Recognition of an LprI-like domain by a helical minibinder

The target is a lysozyme inhibitor LprI-like N-terminal domain-containing protein: MIRLVAAVALLATPVMAQELQYTDRVTQNCLEGAESYGTKIDCAGASAGQCMDDTPGGSSTVGMGGCLERELAYWDGLLNSHYKAAMAQAKSLDADRPASMKDLPGAATALRDMQRAWIPFRDKACAYEASLWSGGTGQGPAALSCLLQQTAKQALTLEPWG

The starting binder has 92 residues: SEEQIRIAKGQLRRALAELDRQIAELEAALPGISPEVQAAVRPVLELIRELKAFIEQAIAENDLEKLREGQLQYLLLQFKVKKVQRAIRAEQ

Computed backbone of the complex, before any changes:
């Protein structure tokens, strides 16, 4: 009978509840083929863009947001990995300093302080950029696209030496 | 509101300048790339031209809903443009 009309409505879930057709591999393959910082930055958004093309409803603001969030998570993970490696290198460099310089702030302190300043800067910069949409439906995707690009740039900047 | 329209038009005028640059770049690249990559580039060129015309009309009409639609479609289109730019670069 009609006992589950509410269940039918639940089966009409948003596109986001269905699986996004997302893979990090598109961005990863792009990065493997890129040699410079500039060409690596051009890889940012590659997986999200493919996700939007492959996912039913992926070009809606909800689908865009989901795809962008997935690639942002990839770049956040890469940034954290690069930060950890860069911190290890910074501590090794600091340990090798002459005794006359051991009282000065070293590379590890500078790296931590820079990252602590960068996180709120990114968040506020992207909030401002998104706010210019004044509540239009594209505001969410615009914020996520900004966060994705800023996070990718920082992850590539912190790529460990050598 | 008048300020929302002014801001959206300003952002879309910058987008129009970038769309023009992208058309010129992609057209200049077409002779030097494989037929397979050309087949990927040509539909994107058509999308750029269509969006440019839509944005120009939205600006002329001062229609906030169309201006916001233009902004969203510009954001979407940039993923497709970057994809074909990467394909062109891979052949160089």
């Amino acid at each position: 009978m009609i006992r589950l009309v509410a269940a039918v409505a639940l089966l009409a879930t948003p596109v986001m509840a269905q699986e996004l057709q997302y893979t990090d591999r598109v961005t990863q393959n792009c990065l493997e083929g890129a040699e410079s910082y500039g060409t690596k930055i051009d890889c940012a958004g590659a997986s999200a863009g493919q996700c939007m093309d492959d996912t039913p409803g992926g070009s809606s603001t909800v689908g865009m947001g989901g795809c962008l969030e997935r690639e942002l998570a990839y770049w956040d993970g890469l940034l954290n990995s690069h930060y950890k490696a860069a911190m290890a290198q910074a501590k090794s460099l600091d340990a090798d300093r002459p005794a006359s310089m051991k009282d000065l702030p070293g590379a590890a302190t500078a790296l931590r302080d820079m990252q602590r300043a960068w996180i709120p800067f990114r968040d506020k910069a992207c909030a401002y950029e998104a706010s210019l949409w004044s509540g239009g439906t594209g505001q969410g995707p615009a914020a996520l696209s900004c966060l994705l690009q800023q996070t990718a740039k920082q992850a590539l900047t912190l790529e460990p030496w050598g | 509101s008048e300020e929302q329209i002014r801001i959206a038009k300003g952002q879309l005028r910058r987008a129009l300048a970038e769309l023009d640059r992208q058309i010129a770049e992609l057209e200049a690249a077409l002779p030097g790339i494989s037929p397979e990559v050309q087949a990927a580039v040509r539909p994107v060129l058509e999308l750029i031209r269509e969006l440019k015309a839509f944005i120009e009309q939205a600006i002329a009409e001062n229609d906030l809903e169309k201006l916001r639609e233009g902004q969203l479609q510009y954001l979407l289109l940039q993923f497709k443009v970057k994809k074909v730019q990467r394909a062109i670069r891979a052949e160089q």

The target site combines helical residues, including nonpolar M52, M64 and W133 and acidic D42 and D53, with a loop from S134 to T137. The binder meets it mainly through helix 3, assisted by helix 1. All structures and binding effects here are computed, and none has been tested experimentally. Each design mutates the template, the best design so far.

The first design carries K83N and R86F in helix 3. Binder K83 hydrogen-bonds to target Q50 and pairs with D53, while binder R86 touches target A46 and bonds to the D42 backbone. Predicted binding deteriorates sharply against the template. The asparagine only grazes the surface, and the phenylalanine rests on target C30. Removing positive charges beside target aspartates probably explains the loss.

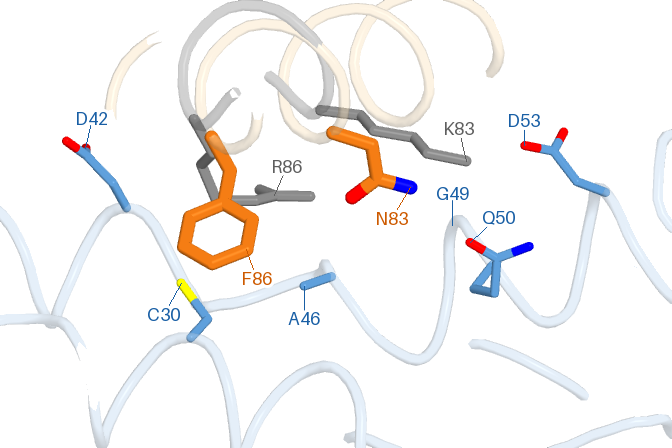
K83N and R86F near target C30, D42, Q50 and D53, with old side chains gray, new ones orange and target residues blue. Each close-up shows one of several predicted models, with close polar atoms joined by dashes; some don't hold up in repeat predictions, and the text doesn't count them.

L75Q and R89V replace a leucine lying against target M64 and P141 and an arginine that touches target T39 and pairs with D42. With these mutations, modeled binding comes out weaker. The glutamine bonds to the backbone of target A142, and the valine makes no lasting contact. The new hydrogen bond seems poor compensation for nonpolar packing and a salt bridge.

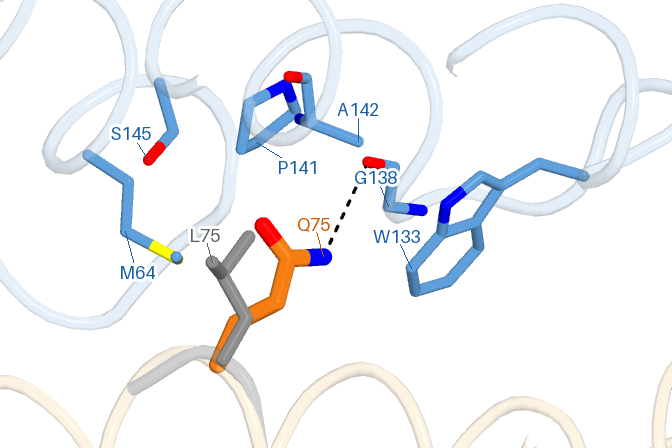
L75Q among target M64, P141 and A142.

A8I alters a helix 1 alanine with no stable target contact, and Q71G removes a helix 3 side chain resting on target W133. On this prediction, the pair would make binding stronger, and it enters the template. The isoleucine meets target W133 and S134, while binder Q11 and L12 also gain contact with the tryptophan. Glycine may leave room for helix 1 to gather around the ring, though neither mutation is tested alone.

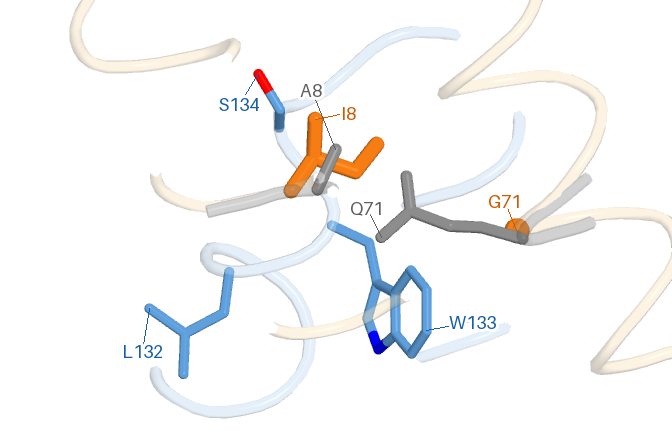
A8I and Q71G beside target L132, W133 and S134.

Q11M changes a glutamine touching target L132 and W133, and L76P a leucine touching target S59 and M64. Computed binding falls far below the template's. Both new residues keep those partners, but binder I8 loses target W133. Proline lacks a backbone amide hydrogen and plausibly distorts helix 3.

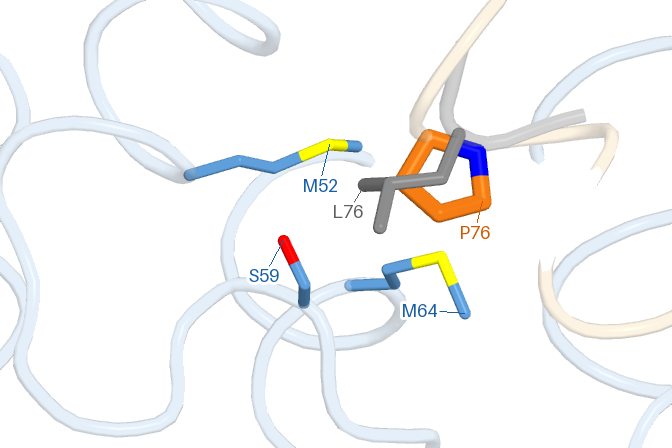
L76P near target M52, S59 and M64.

Q4N shortens the side chain beside target S134, while F79Y adds a hydroxyl to the ring lying on target G45, G49, M52 and L68. With both, predicted binding comes out weaker. These contacts persist, and the tyrosine adds a hydrogen bond to target S145. The contacts do not explain the decline, though stripping water from the hydroxyl may be costly.

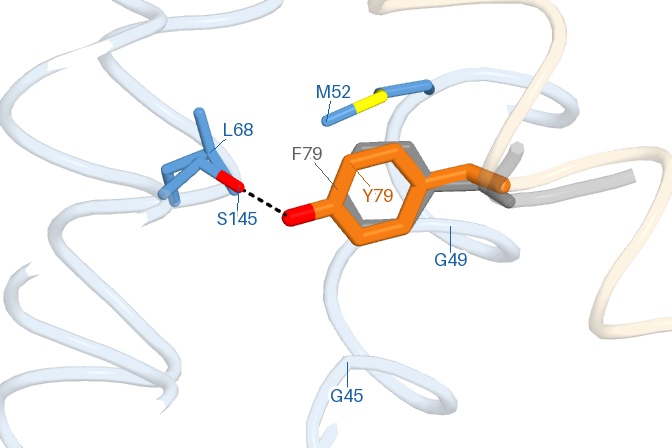
F79Y with target G45, G49, M52, L68 and S145.

L12M and L75I replace leucines, the former against target W133 and the latter against target M64, P141 and A142. On this prediction, binding would be about the same, and the template stays. The methionine retains its partner, and the isoleucine touches target M64, W133, G138 and A142, but binder I8 loses the tryptophan. Gains and losses may cancel.

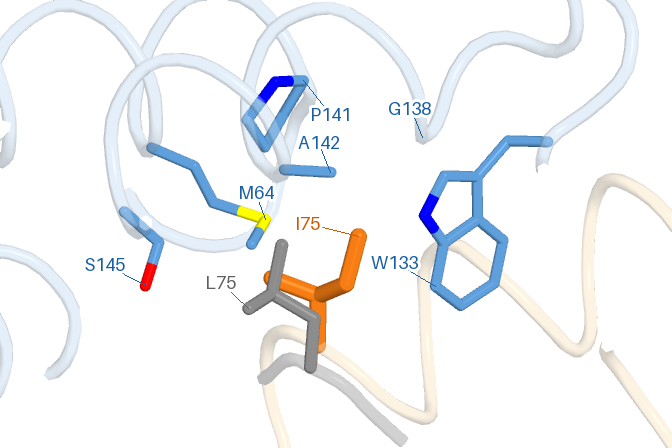
L75I among target M64, W133, G138 and A142.

I8S replaces the isoleucine on target W133 and S134, and K80M the lysine paired with target D53. Binding is predicted to deteriorate. Neither new residue holds a contact, and binder Q11 and L12 also part from target W133. Both the lost salt bridge and looser packing around the tryptophan could contribute.

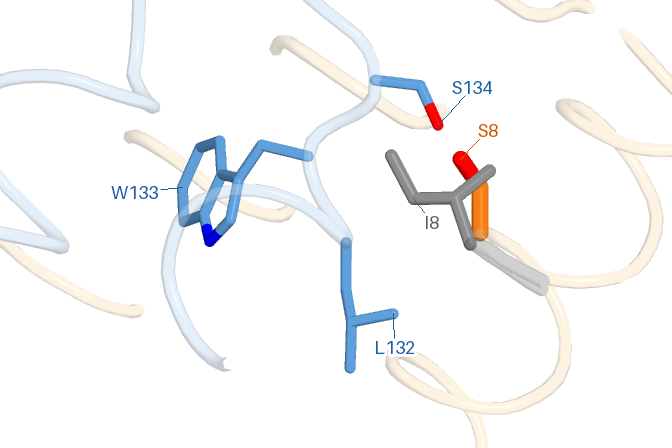
I8S beside target L132, W133 and S134.

Q4L changes the glutamine on target S134, and L75Y the leucine on target M64, P141 and A142. With this pair, computed binding comes out much weaker. Binder L4 keeps its partner, while the tyrosine hydrogen-bonds to target W133 and touches A142, giving up M64 and P141. An aromatic ring may be too bulky for this position.

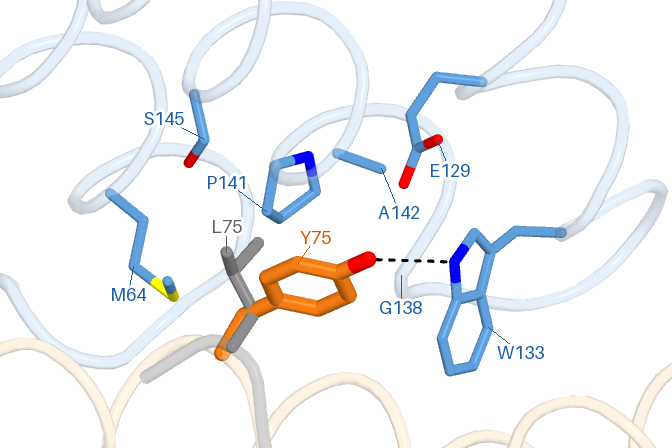
L75Y among target M64, W133, P141 and A142.

R68H replaces an arginine bonded to the backbone of target S134, and L76G removes the side chain on target S59 and M64. On this prediction, these helix 3 mutations would strengthen binding, and both are carried forward. Histidine keeps the bond and touches target G136, while glycine only brushes target M64. Binder Q4 gains a bond to the target S134 backbone, and binder Y74 reaches target W133. The smaller residues may together let the binder settle toward the loop.

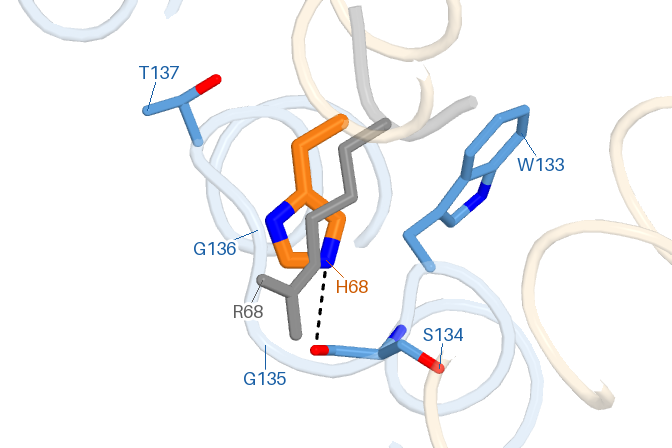
R68H along target W133 to T137.

G71I enlarges a glycine that scarcely reaches target W133, and L72E puts a charge where leucine meets target M64 and G138. Modeled binding deteriorates greatly. Glutamate hydrogen-bonds to target T61, and isoleucine contacts target W133, but binder I8 loses that ring and binder Q4 its bonding to target S134. The isoleucine may displace helix 1, and a carboxylate probably suits the neighboring methionine poorly.

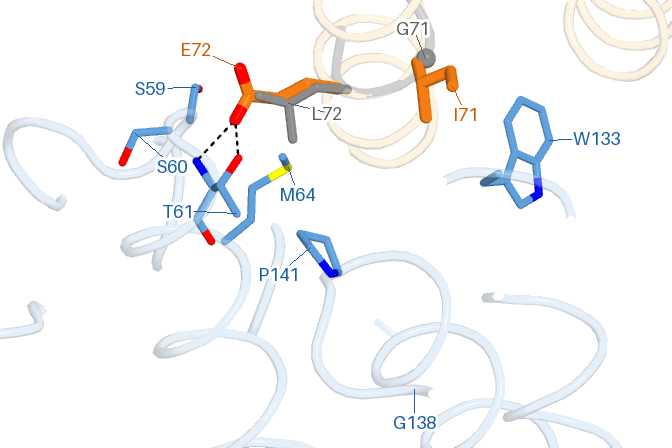
G71I and L72E with target T61, M64, W133 and G138.

Q11A trims the glutamine on target L132 and W133, while G76Q extends a glycine that grazes target M64. With these changes, predicted binding comes out weaker than the template's. Alanine retains only a faint contact with target L132. The new glutamine bonds to the target S59 backbone, but binder H68 loses its bond to target S134, suggesting a shift away from the loop.

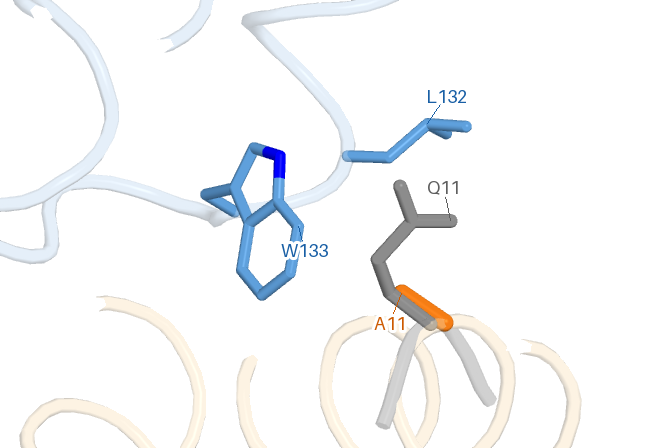
Q11A beside target L132 and W133.

L72Y replaces the leucine on target M64 and G138, and R86F the arginine engaging target A46 and the D42 backbone. On this prediction, they would make binding far weaker. Tyrosine bonds to the backbones of target S59 and T61, and phenylalanine spreads over target C30, D42, C43 and A46. However, binder K83 loses its bond to target Q50, and binder R89 its salt bridge to target D42. The rings appear to gain contacts at the expense of established polar ones.

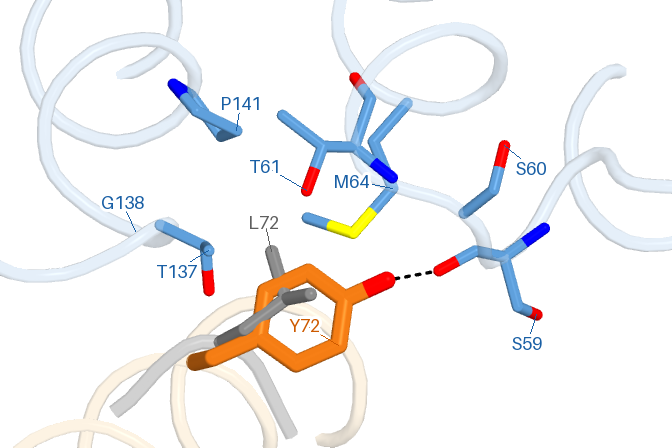
L72Y near target S59, T61, M64 and G138.

E18Q neutralizes a helix 1 glutamate with no regular target partner, and L75I changes the leucine now touching target W133, G138 and A142. Predicted binding improves, and this design becomes the template. Isoleucine keeps those partners and adds target M64 and P141, while binder L12 regains target W133. Binder Q18 stays out of contact. The branched side chain probably fills the space better, but L75I earlier brought no net gain with another partner mutation and template, so context or the charge change may matter.

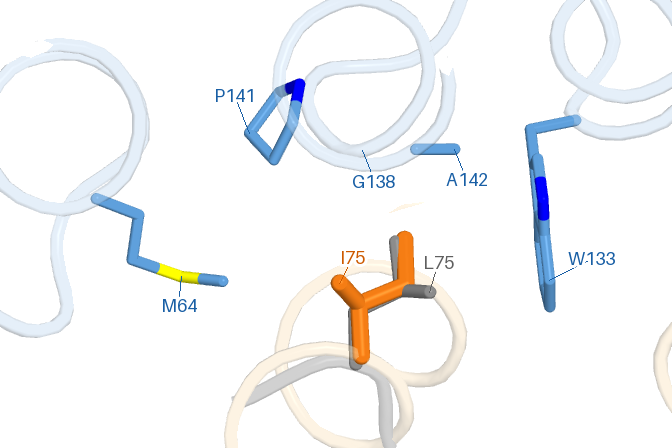
L75I with target M64, W133, G138, P141 and A142.

L72K alters the leucine on target M64, T137 and G138, and F79L the ring on target G45, G49, M52 and L68. With both, modeled binding comes out far weaker. Lysine keeps the same neighbors, whereas the new leucine gains target A48 but loses G45 and L68. Binder K83 also loses its salt bridge to target D53. A partly buried charge and an underfilled hollow are plausible causes.

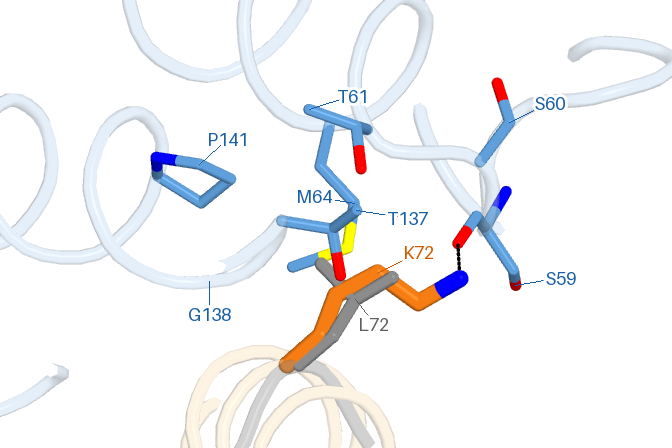
L72K near target M64, T137 and G138.

Y74H replaces the helix 3 tyrosine on target W133, and F79M the phenylalanine spanning target G45, G49, M52 and L68. On this prediction, binding would weaken greatly. Histidine finds no steady partner, and methionine no longer reaches target L68. A flexible chain probably covers this surface less well than a flat ring.

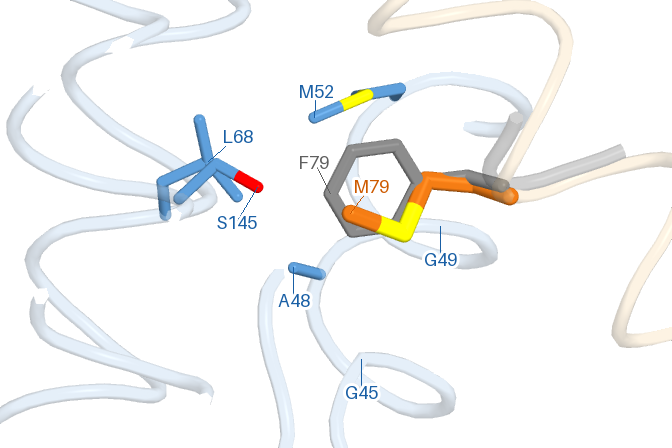
F79M among target G45, G49, M52 and L68.

G71E, at the glycine skimming target W133, accompanies F79M, which removes the same ring from target G45, G49, M52 and L68. Computed binding drops steeply. Methionine holds only target G49 and M52. Glutamate contacts target W133 while binder I8 and L12 lose it, again suggesting that a side chain here competes with helix 1.

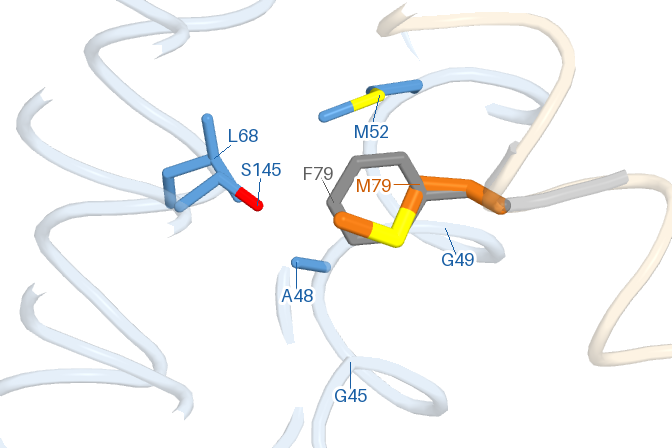
F79M near target G45, A48, G49, M52 and L68.

G71N changes that same glycine beside target W133, and I75F the isoleucine nestled among target M64, W133, G138, P141 and A142. With this pair, predicted binding comes out much weaker. Phenylalanine extends to target L68 and S145 but leaves G138, and asparagine leans on target W133. Binder I8 loses the tryptophan, and binder Q11 loses target L132. Added bulk at either position may push helix 1 aside.

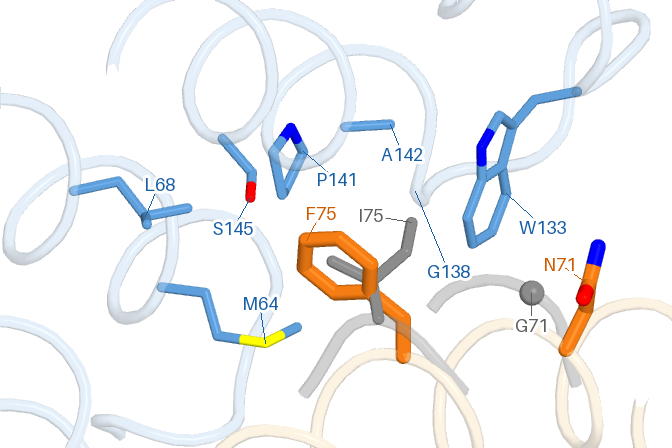
G71N and I75F with target M64, L68, W133 and S145.

The best design combines A8I, E18Q, R68H, Q71G, L75I and L76G, and is predicted to bind far better than the starting binder: SEEQIRIIKGQLRRALAQLDRQIAELEAALPGISPEVQAAVRPVLELIRELKAFIEQAIAENDLEKLHEGGLQYIGLQFKVKKVQRAIRAEQ

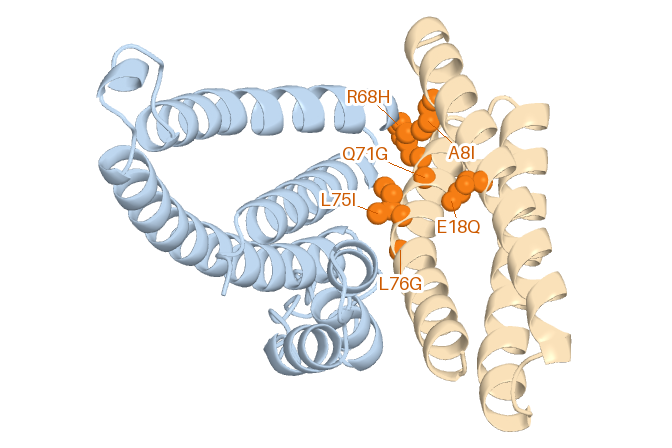
The final complex, with the target pale blue, the binder pale orange and side chains that differ from the start as orange spheres.

The predictions favor a closely fitted nonpolar center with polar contacts at both ends, although paired mutations leave each residue's share uncertain. Target W133 is surrounded by binder I8, Q11, L12, Y74 and I75, with glycine at binder position 71 apparently making room. Target M64 is best served by medium aliphatic side chains, binder L72 and I75, with glycine nearby at position 76. Binder F79 supplies a plain aromatic ring over target G45, G49, M52 and L68. At one end, binder Q4 and H68 hydrogen-bond to the target S134 backbone. At the other, basic K80, K83, R86 and R89 of the binder complement target D53 and D42.

The predictions disfavor designs that remove those positive charges, shrink binder positions 8 or 11, or replace the phenylalanine at 79. They also weigh against a larger residue at 71, a charge or tyrosine at 72, a polar or aromatic residue at 75, and proline within helix 3. Several designs gain hydrogen bonds yet lose predicted affinity, so a new bond appears most useful when the surrounding fit survives.